Side-chain swaps in a minibinder against a KTSC domain-containing protein

The target is a KTSC domain-containing protein from Pseudomonadota.

Target sequence: MEREPVTSSNIVSVGYELTSETLEIEFKTTGVYQYLNVPQFIWERFMMADSVGKFFNAEIKNSYPCTKV

Starting binder sequence: SEELRRKARALLGELKATIKKMKKKGYATEDDLDYVFTLVFQIEMLDKELVGESYMDRLSAEDLKLLAKFHKANGDKGGAAALAAAAKKKKAAQ

The predicted pose of the binder on its target:
Amino acid sequence: MEREPVTSSNIVSVGYELTSETLEIEFKTTGVYQYLNVPQFIWERFMMADSVGKFFNAEIKNSYPCTKV
Amino acid sequence: SEELRRKARALLGELKATIKKMKKKGYATEDDLDYVFTLVFQIEMLDKELVGESYMDRLSAEDLKLLAKFHKANGDKGGAAALAAAAKKKKAAQ
Repeated sequence: MEREPVTSSNIVSVGYELTSETLEIEFKTTGVYQYLNVPQFIWERFMMADSVGKFFNAEIKNSYPCTKV
Repeated sequence: SEELRRKARALLGELKATIKKMKKKGYATEDDLDYVFTLVFQIEMLDKELVGESYMDRLSAEDLKLLAKFHKANGDKGGAAALAAAAKKKKAAQ
């Protein structure tokens, strides 16, 4: 899936694929992770967040299944 | 692996430096918290791949309590509880 660059100390890019409800996050050091079953409204809030890192930690990290790609 | 351990220790160093900066100035900016949370996540992922490793063992009880407060304030109750428990365990071992 395509990812967009973001402004964050440790997150390089993020992307979302609506048909699979999959969010993809690229971290500077550890690589790329996919979060599954992420509703579109969560993705929309993520892209509007003042801090992608704080939003990720509060709303995504522990709320959806994760796999490393 | 040795590469993963090197990465985990480098990220831990950055986490300690950021905590020290926040303690010196007496507050955390939005950017500080973004950095802290994304560092902690990456360290945790590396720790999962390393047998018997935990970054919490390499942080002081004071620093663990501070991280727990940041996680709680950010809405990460699970992360806050784990950090607070680690801080308590460290004090009990003294």

All structures and binding outcomes here are computed predictions, and none has been measured by experiment.

The first variant swaps binder Glu30 to Ala and Asn74 to Gln, and is predicted to bind far more weakly than its parent, meaning the best design so far. In the parent, Glu30 on helix 2 forms a salt bridge with target Lys54, while Asn74 on helix 3 hydrogen-bonds to that lysine's backbone. Alanine removes the charge and glutamine lengthens the amide's reach, but the variant cannot be placed reliably on the target, and neither swap can be blamed alone.

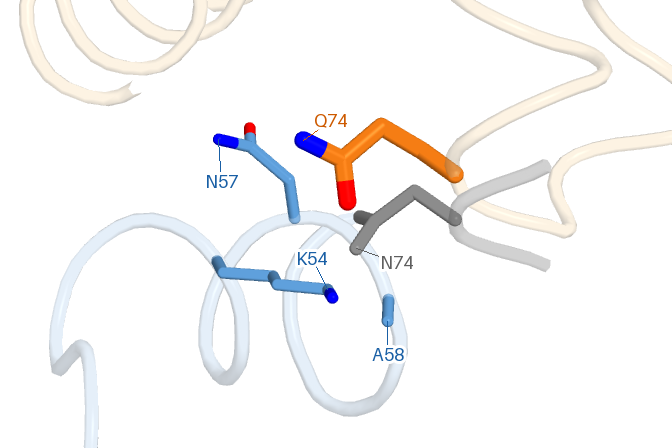
Binder Asn74 to Gln near target Lys54, Asn57 and Ala58, with the old side chain in gray, the new one in orange and target residues in blue. In every panel, a dashed line is a polar contact in that particular model; some don't hold up in repeat predictions, and the text doesn't count them.

Swapping binder Met45 to Val is predicted to weaken binding. Both side chains reach from helix 2 to target Tyr33, but with valine, binder Phe41 loses that ring, Thr38 loses target Phe27, and Glu49 loses its salt bridge to target Lys68. The shorter, branched residue may change how this stretch of helix sits.

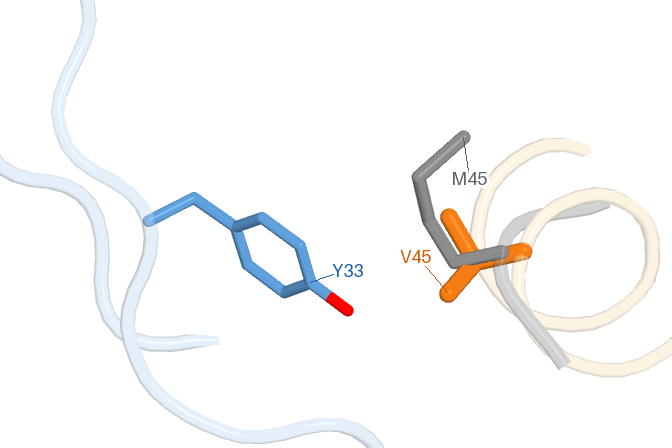
Binder Met45 to Val beside target Tyr33.

Binder Gln42 to Val brings a large predicted loss. From helix 2, the glutamine hydrogen-bonds to target Asn10 and Thr30 and to the backbone of Thr29 and Thr30, while resting against Phe27 and Thr30. Valine's side chain can make none of those hydrogen bonds, which probably explains why no dependable complex emerges.

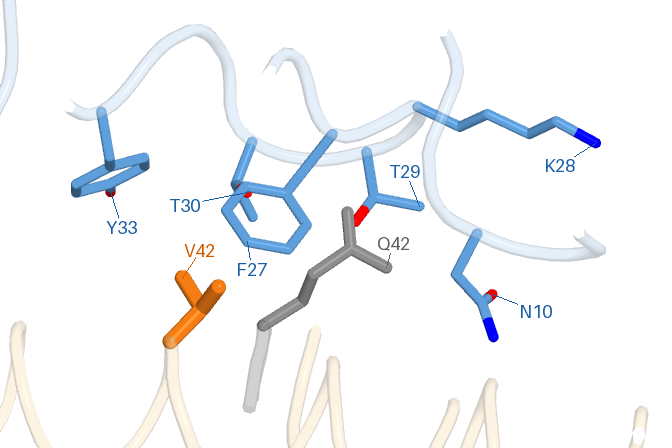
Binder Gln42 to Val among target Asn10, Phe27, Thr29 and Thr30.

With binder Phe41 swapped to Trp, the design is predicted to bind more weakly. The helix 2 phenylalanine nestles among target Phe27, Tyr33, Phe56 and Lys61. Tryptophan keeps Phe27 and Phe56 but trades the others for target Ile11, Ile25 and Tyr35, hydrogen-bonding to that tyrosine. Binder Asp34 and Phe37 gain contacts, while Glu30, Leu33 and Thr38 lose packing. The larger ring seems to fit only by shifting its neighbours.

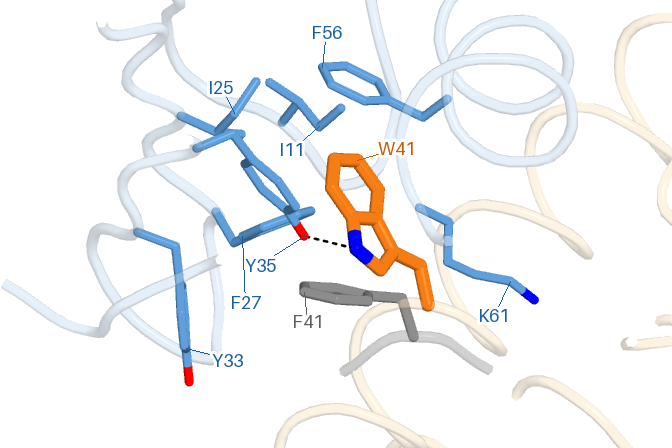
Binder Phe41 to Trp among target Ile11, Ile25, Phe27, Tyr33, Tyr35, Phe56 and Lys61.

Changing binder Asn74 to Met is predicted to impair binding severely. Methionine lacks the amide that bonds to the backbone of target Lys54, and the variant has no convincing bound arrangement. Together with the earlier glutamine variant, this suggests that the site suits a short polar side chain.

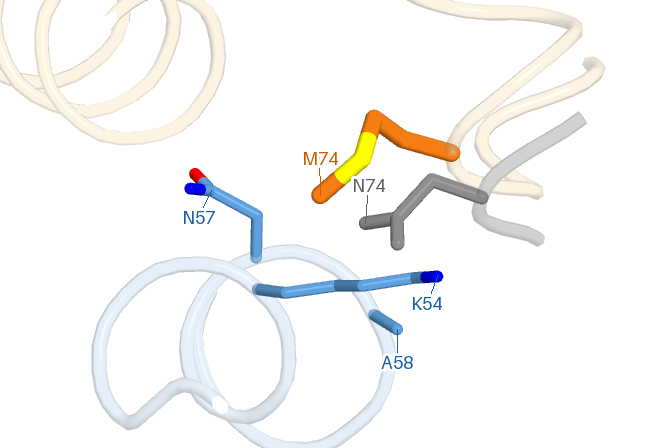
Binder Asn74 to Met near target Lys54, Asn57 and Ala58.

The swap of binder Thr38 to His is predicted to diminish binding greatly. Threonine, in the middle of helix 2, hydrogen-bonds to target Asn10 and fits against Asn10, Ile11 and Phe27. An imidazole ring is plausibly too bulky for that space, although the modelled complex is too uncertain to show its contacts.

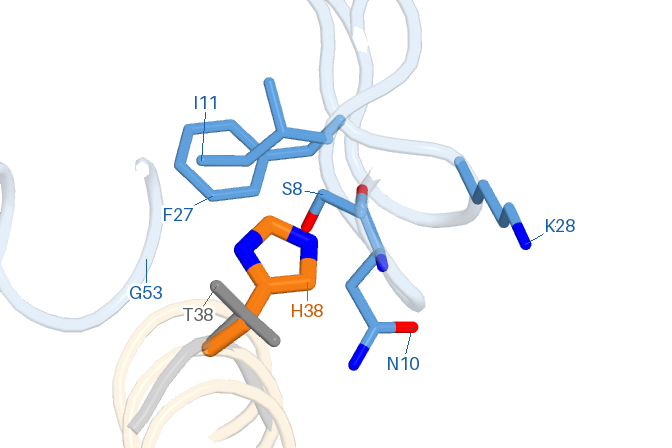
Binder Thr38 to His, laid onto the parent's pose, near target Asn10, Ile11 and Phe27.

Binder Asp76 to Ile gives a large predicted loss. This loop aspartate forms a salt bridge with target Lys61 and a hydrogen bond with Asn62. Isoleucine offers neither, and its branched hydrocarbon may also sit poorly in the loop. Without a reliable model of the complex, these possibilities cannot be separated.

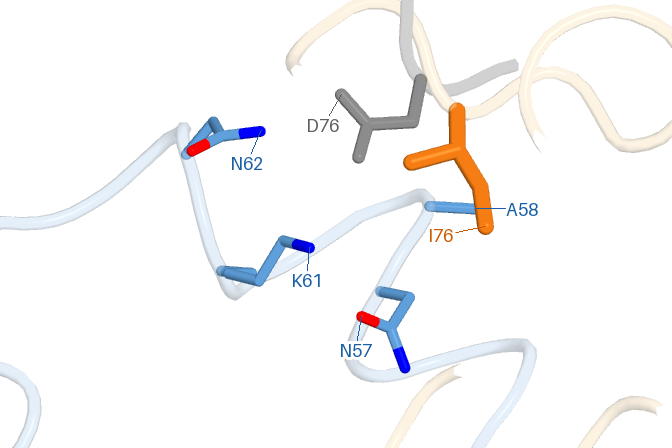
Binder Asp76 to Ile near target Asn57, Ala58, Lys61 and Asn62.

A variant combining binder Phe37 to Trp with Leu39 to Tyr is predicted to bind far more weakly. On the parent's helix 2, Phe37 lies against target Lys54 and Asn57, and Leu39 touches target Asn10. Both swaps add bulk, so crowding is a reasonable guess, but the binder's placement becomes uncertain and neither swap is isolated.

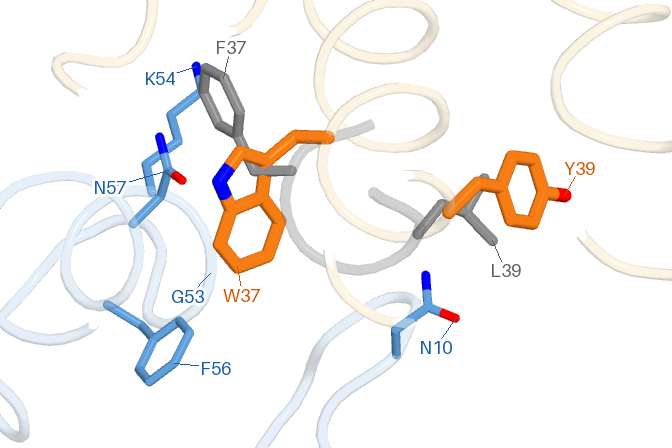
Binder Phe37 to Trp and Leu39 to Tyr, with target Asn10, Lys54 and Asn57.

On its own, binder Phe37 to Tyr is predicted to weaken binding sharply. Only a hydroxyl is added to the ring that meets target Lys54 and Asn57, yet no well-defined complex results. The site may have neither room nor a suitable partner for a polar group at the ring's tip.

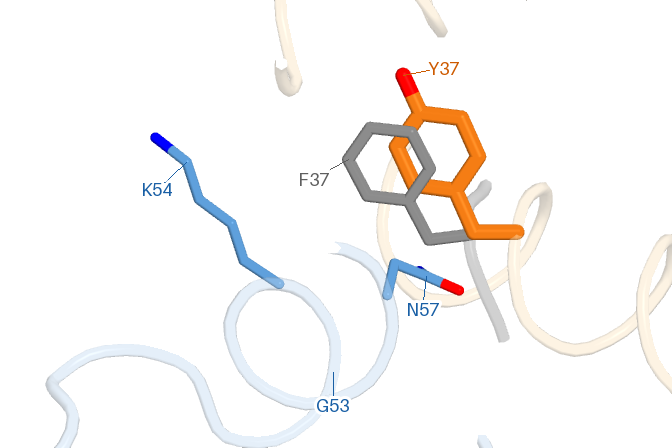
Binder Phe37 to Tyr beside target Gly53, Lys54 and Asn57.

Swapping binder Leu33 to Gln together with Asp76 to Thr produces a large predicted loss. Leucine on helix 2 leans against target Lys54, which glutamine only grazes. Threonine gives up the aspartate's links to target Lys61 and Asn62 for a faint contact with Asn57, and binder Asn74 loses its bond to the Lys54 backbone. Either swap, or both, could be responsible.

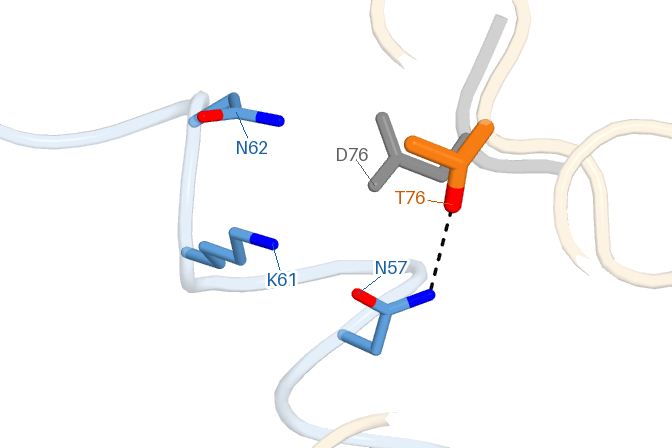
Binder Asp76 to Thr near target Asn57, Lys61 and Asn62.

Binder Glu30 to Asp is predicted to strengthen binding greatly, and this variant becomes the parent. Aspartate keeps both the packing and the salt bridge with target Lys54. Elsewhere, binder Asn74 gains hydrogen bonds to target Asn57 and the Ala58 backbone and settles against Ala58, while binder Leu39 leaves target Asn10. Holding the same charge one methylene closer to the helix may let helix 3 seat better.

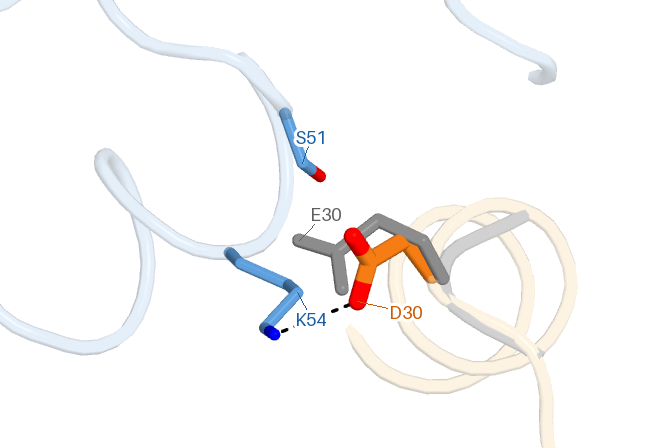
Binder Glu30 to Asp beside target Ser51 and Lys54.

Changing binder Leu46 to Gln is predicted to impair binding severely. Either helix 2 side chain contacts target Thr30, though leucine may better suit its methyl group. Farther off, binder Asn74 loses its packing and backbone bond with target Ala58 and leans on Lys54 instead. The local contact alone does not explain so large a change.

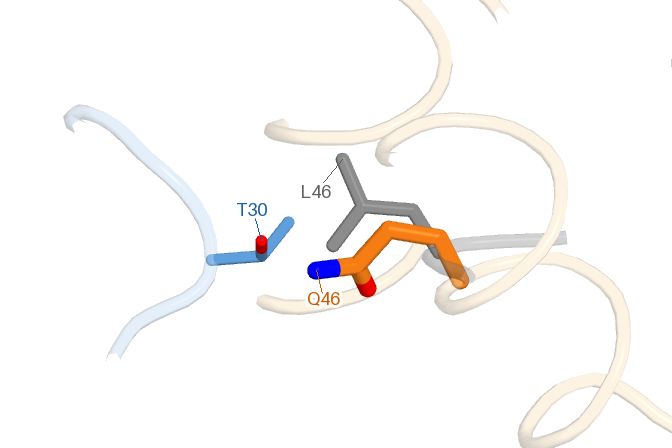
Binder Leu46 to Gln beside target Thr30.

With binder Thr38 swapped to Leu and Leu46 to His, the variant is predicted to bind much more weakly. It has no trustworthy position on the target. Leucine at 38 lacks the hydroxyl that bonds to target Asn10, and histidine at 46 replaces the hydrocarbon facing target Thr30 with a polar ring. Both resemble earlier unfavorable swaps, but their shares here are unknown.

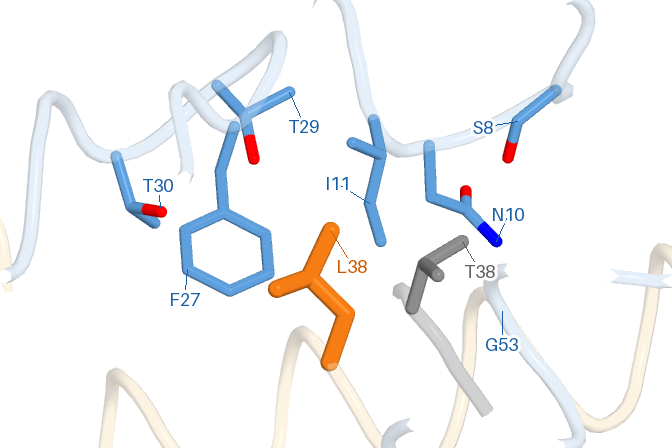
Binder Thr38 to Leu near target Ser8, Asn10, Ile11 and Phe27.

Pairing binder Tyr35 to Ala with Gly78 to Ile yields a predicted gain, and both swaps are carried forward. On helix 2, alanine only brushes target Ser9 and Asn10, where tyrosine had packed. On helix 4, isoleucine reaches target Asn62, whereas glycine had no lasting contact. Binder Leu39 returns to target Asn10 and binder Asp76 rests on target Asn57, although binder Asp34 and Asn74 lose hydrogen bonds. The added packing may outweigh those losses, but neither swap can take sole credit.

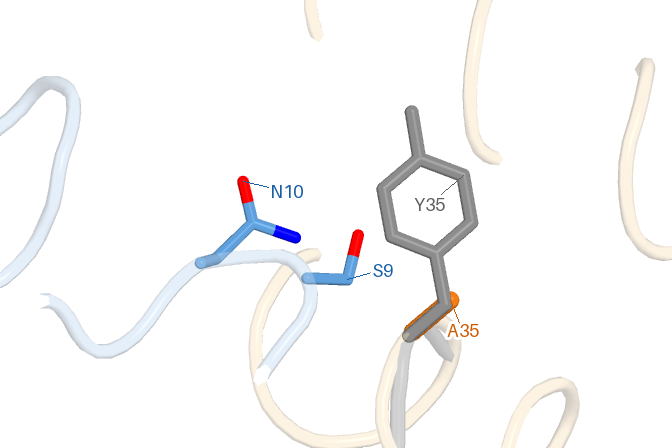
Binder Tyr35 to Ala beside target Ser9 and Asn10.

Binder Asp76 to Pro leaves predicted binding essentially unchanged, so the parent keeps aspartate. Proline exchanges contacts with target Asn57, Lys61 and Asn62 for packing against Ala58, and binder Ile78 loses Asn62. Meanwhile, binder Glu44 takes over the salt bridge to target Lys61, and binder His71 hydrogen-bonds to target Asn57. These replacements appear to compensate, so the charge at 76 is dispensable in this setting.

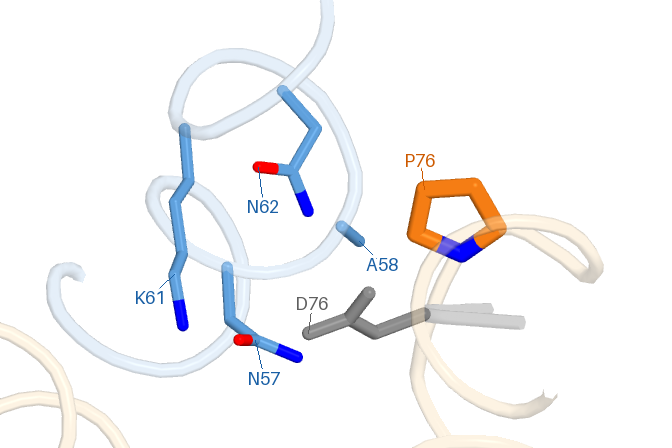
Binder Asp76 to Pro near target Asn57, Ala58, Lys61 and Asn62.

The swap of binder Phe70 to Glu is predicted to improve binding, and it joins the parent. Neither residue at this helix 3 position makes a consistent contact with the target. One turn away, however, binder Asn74 gains hydrogen bonds to target Asn57 and the backbone of Lys54 and Ala58, while binder Asp34 loses packing against target Gly53. The effect is presumably indirect, perhaps through helix positioning or attraction to the target's lysines.

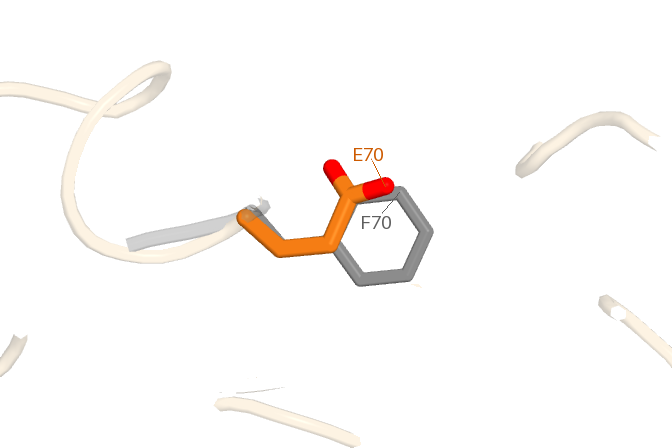
Binder Phe70 to Glu, with no target residue close enough to be drawn.

Binder Leu39 to Gln and Gln42 to Tyr together are predicted to diminish binding greatly. Glutamine at 39 scarcely reaches target Asn10. Tyrosine at 42 lies against target Asn10, Phe27 and Thr30 and bonds to the backbone of Asn10 and Lys28, but forfeits the bonds to Thr29 and Thr30. Binder Thr38 also loses target Phe27, and binder Phe41 and Met45 lose target Tyr33. The ring may wedge the helix away, though its effect is not isolated.

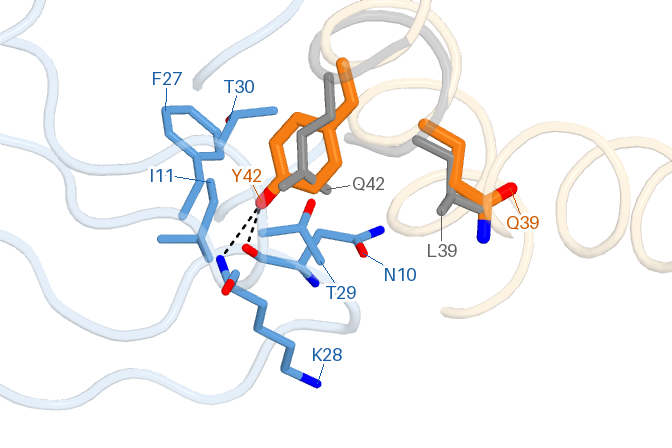
Binder Gln42 to Tyr and Leu39 to Gln among target Asn10, Phe27, Lys28, Thr29 and Thr30.

Swapping binder Phe37 to His causes a large predicted loss. Histidine still lies against target Lys54 and Asn57 and even hydrogen-bonds to Asn57. Binder Asn74, however, loses its own bond to Asn57 and both contacts with target Ala58, gaining only packing against Lys54. The imidazole may compete for Asn57, making one hydrogen bond at the expense of a better network.

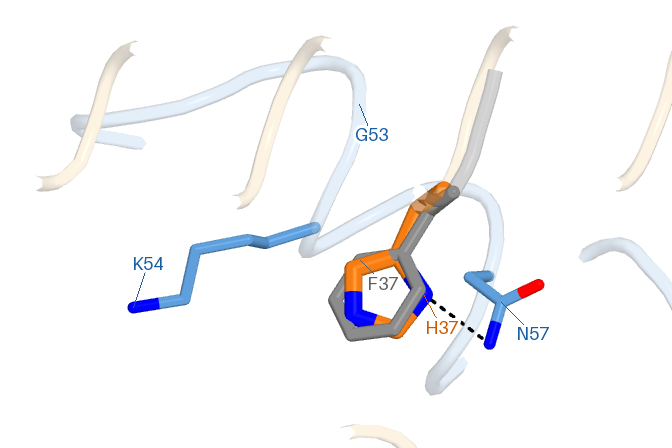
Binder Phe37 to His beside target Gly53, Lys54 and Asn57.

The best design overall carries Glu30 to Asp, Tyr35 to Ala, Phe70 to Glu and Gly78 to Ile, and is predicted to bind far more tightly than the starting binder.

Final binder sequence: SEELRRKARALLGELKATIKKMKKKGYATDDDLDAVFTLVFQIEMLDKELVGESYMDRLSAEDLKLLAKEHKANGDKIGAAALAAAAKKKKAAQ

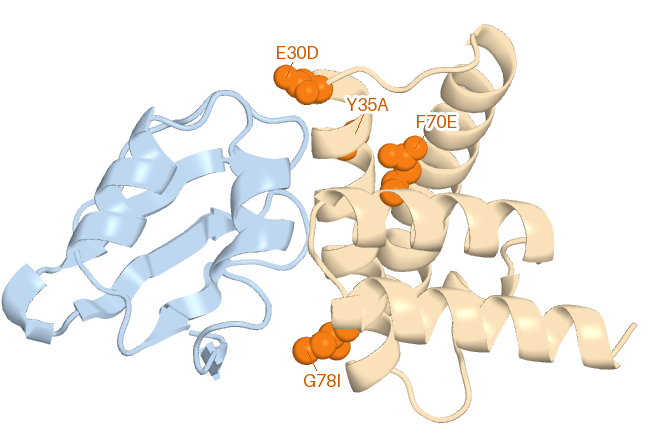
The whole final complex, with the target in pale blue, the binder in pale orange and side chains that differ from the start as orange spheres.

Against this target, the predictions favor a closely fitted helix 2. It offers a short acid at 30 to target Lys54, phenylalanine at 37 to target Lys54 and Asn57, threonine at 38 to target Asn10, and phenylalanine at 41 to the target's aromatic cluster. Glutamine at 42 bonds to the target loop at Thr29 and Thr30, followed by nonpolar methionine at 45 and leucine at 46. Binder Asp34 and Glu49 add polar contacts but are never varied.

Beyond that helix, the predictions favor asparagine at binder position 74, bonded to target Asn57 and the nearby backbone, with glutamate at 70. Position 76 accepts aspartate or, with Ala35 and Ile78 present, proline, and those two residues are supported only as a pair. The swaps to avoid are larger side chains at 38, 41 and 74, a polar ring at 37, valine at 42 or 45, glutamine at 46 and isoleucine at 76. A new contact is best judged by what it costs elsewhere, especially around binder Asn74.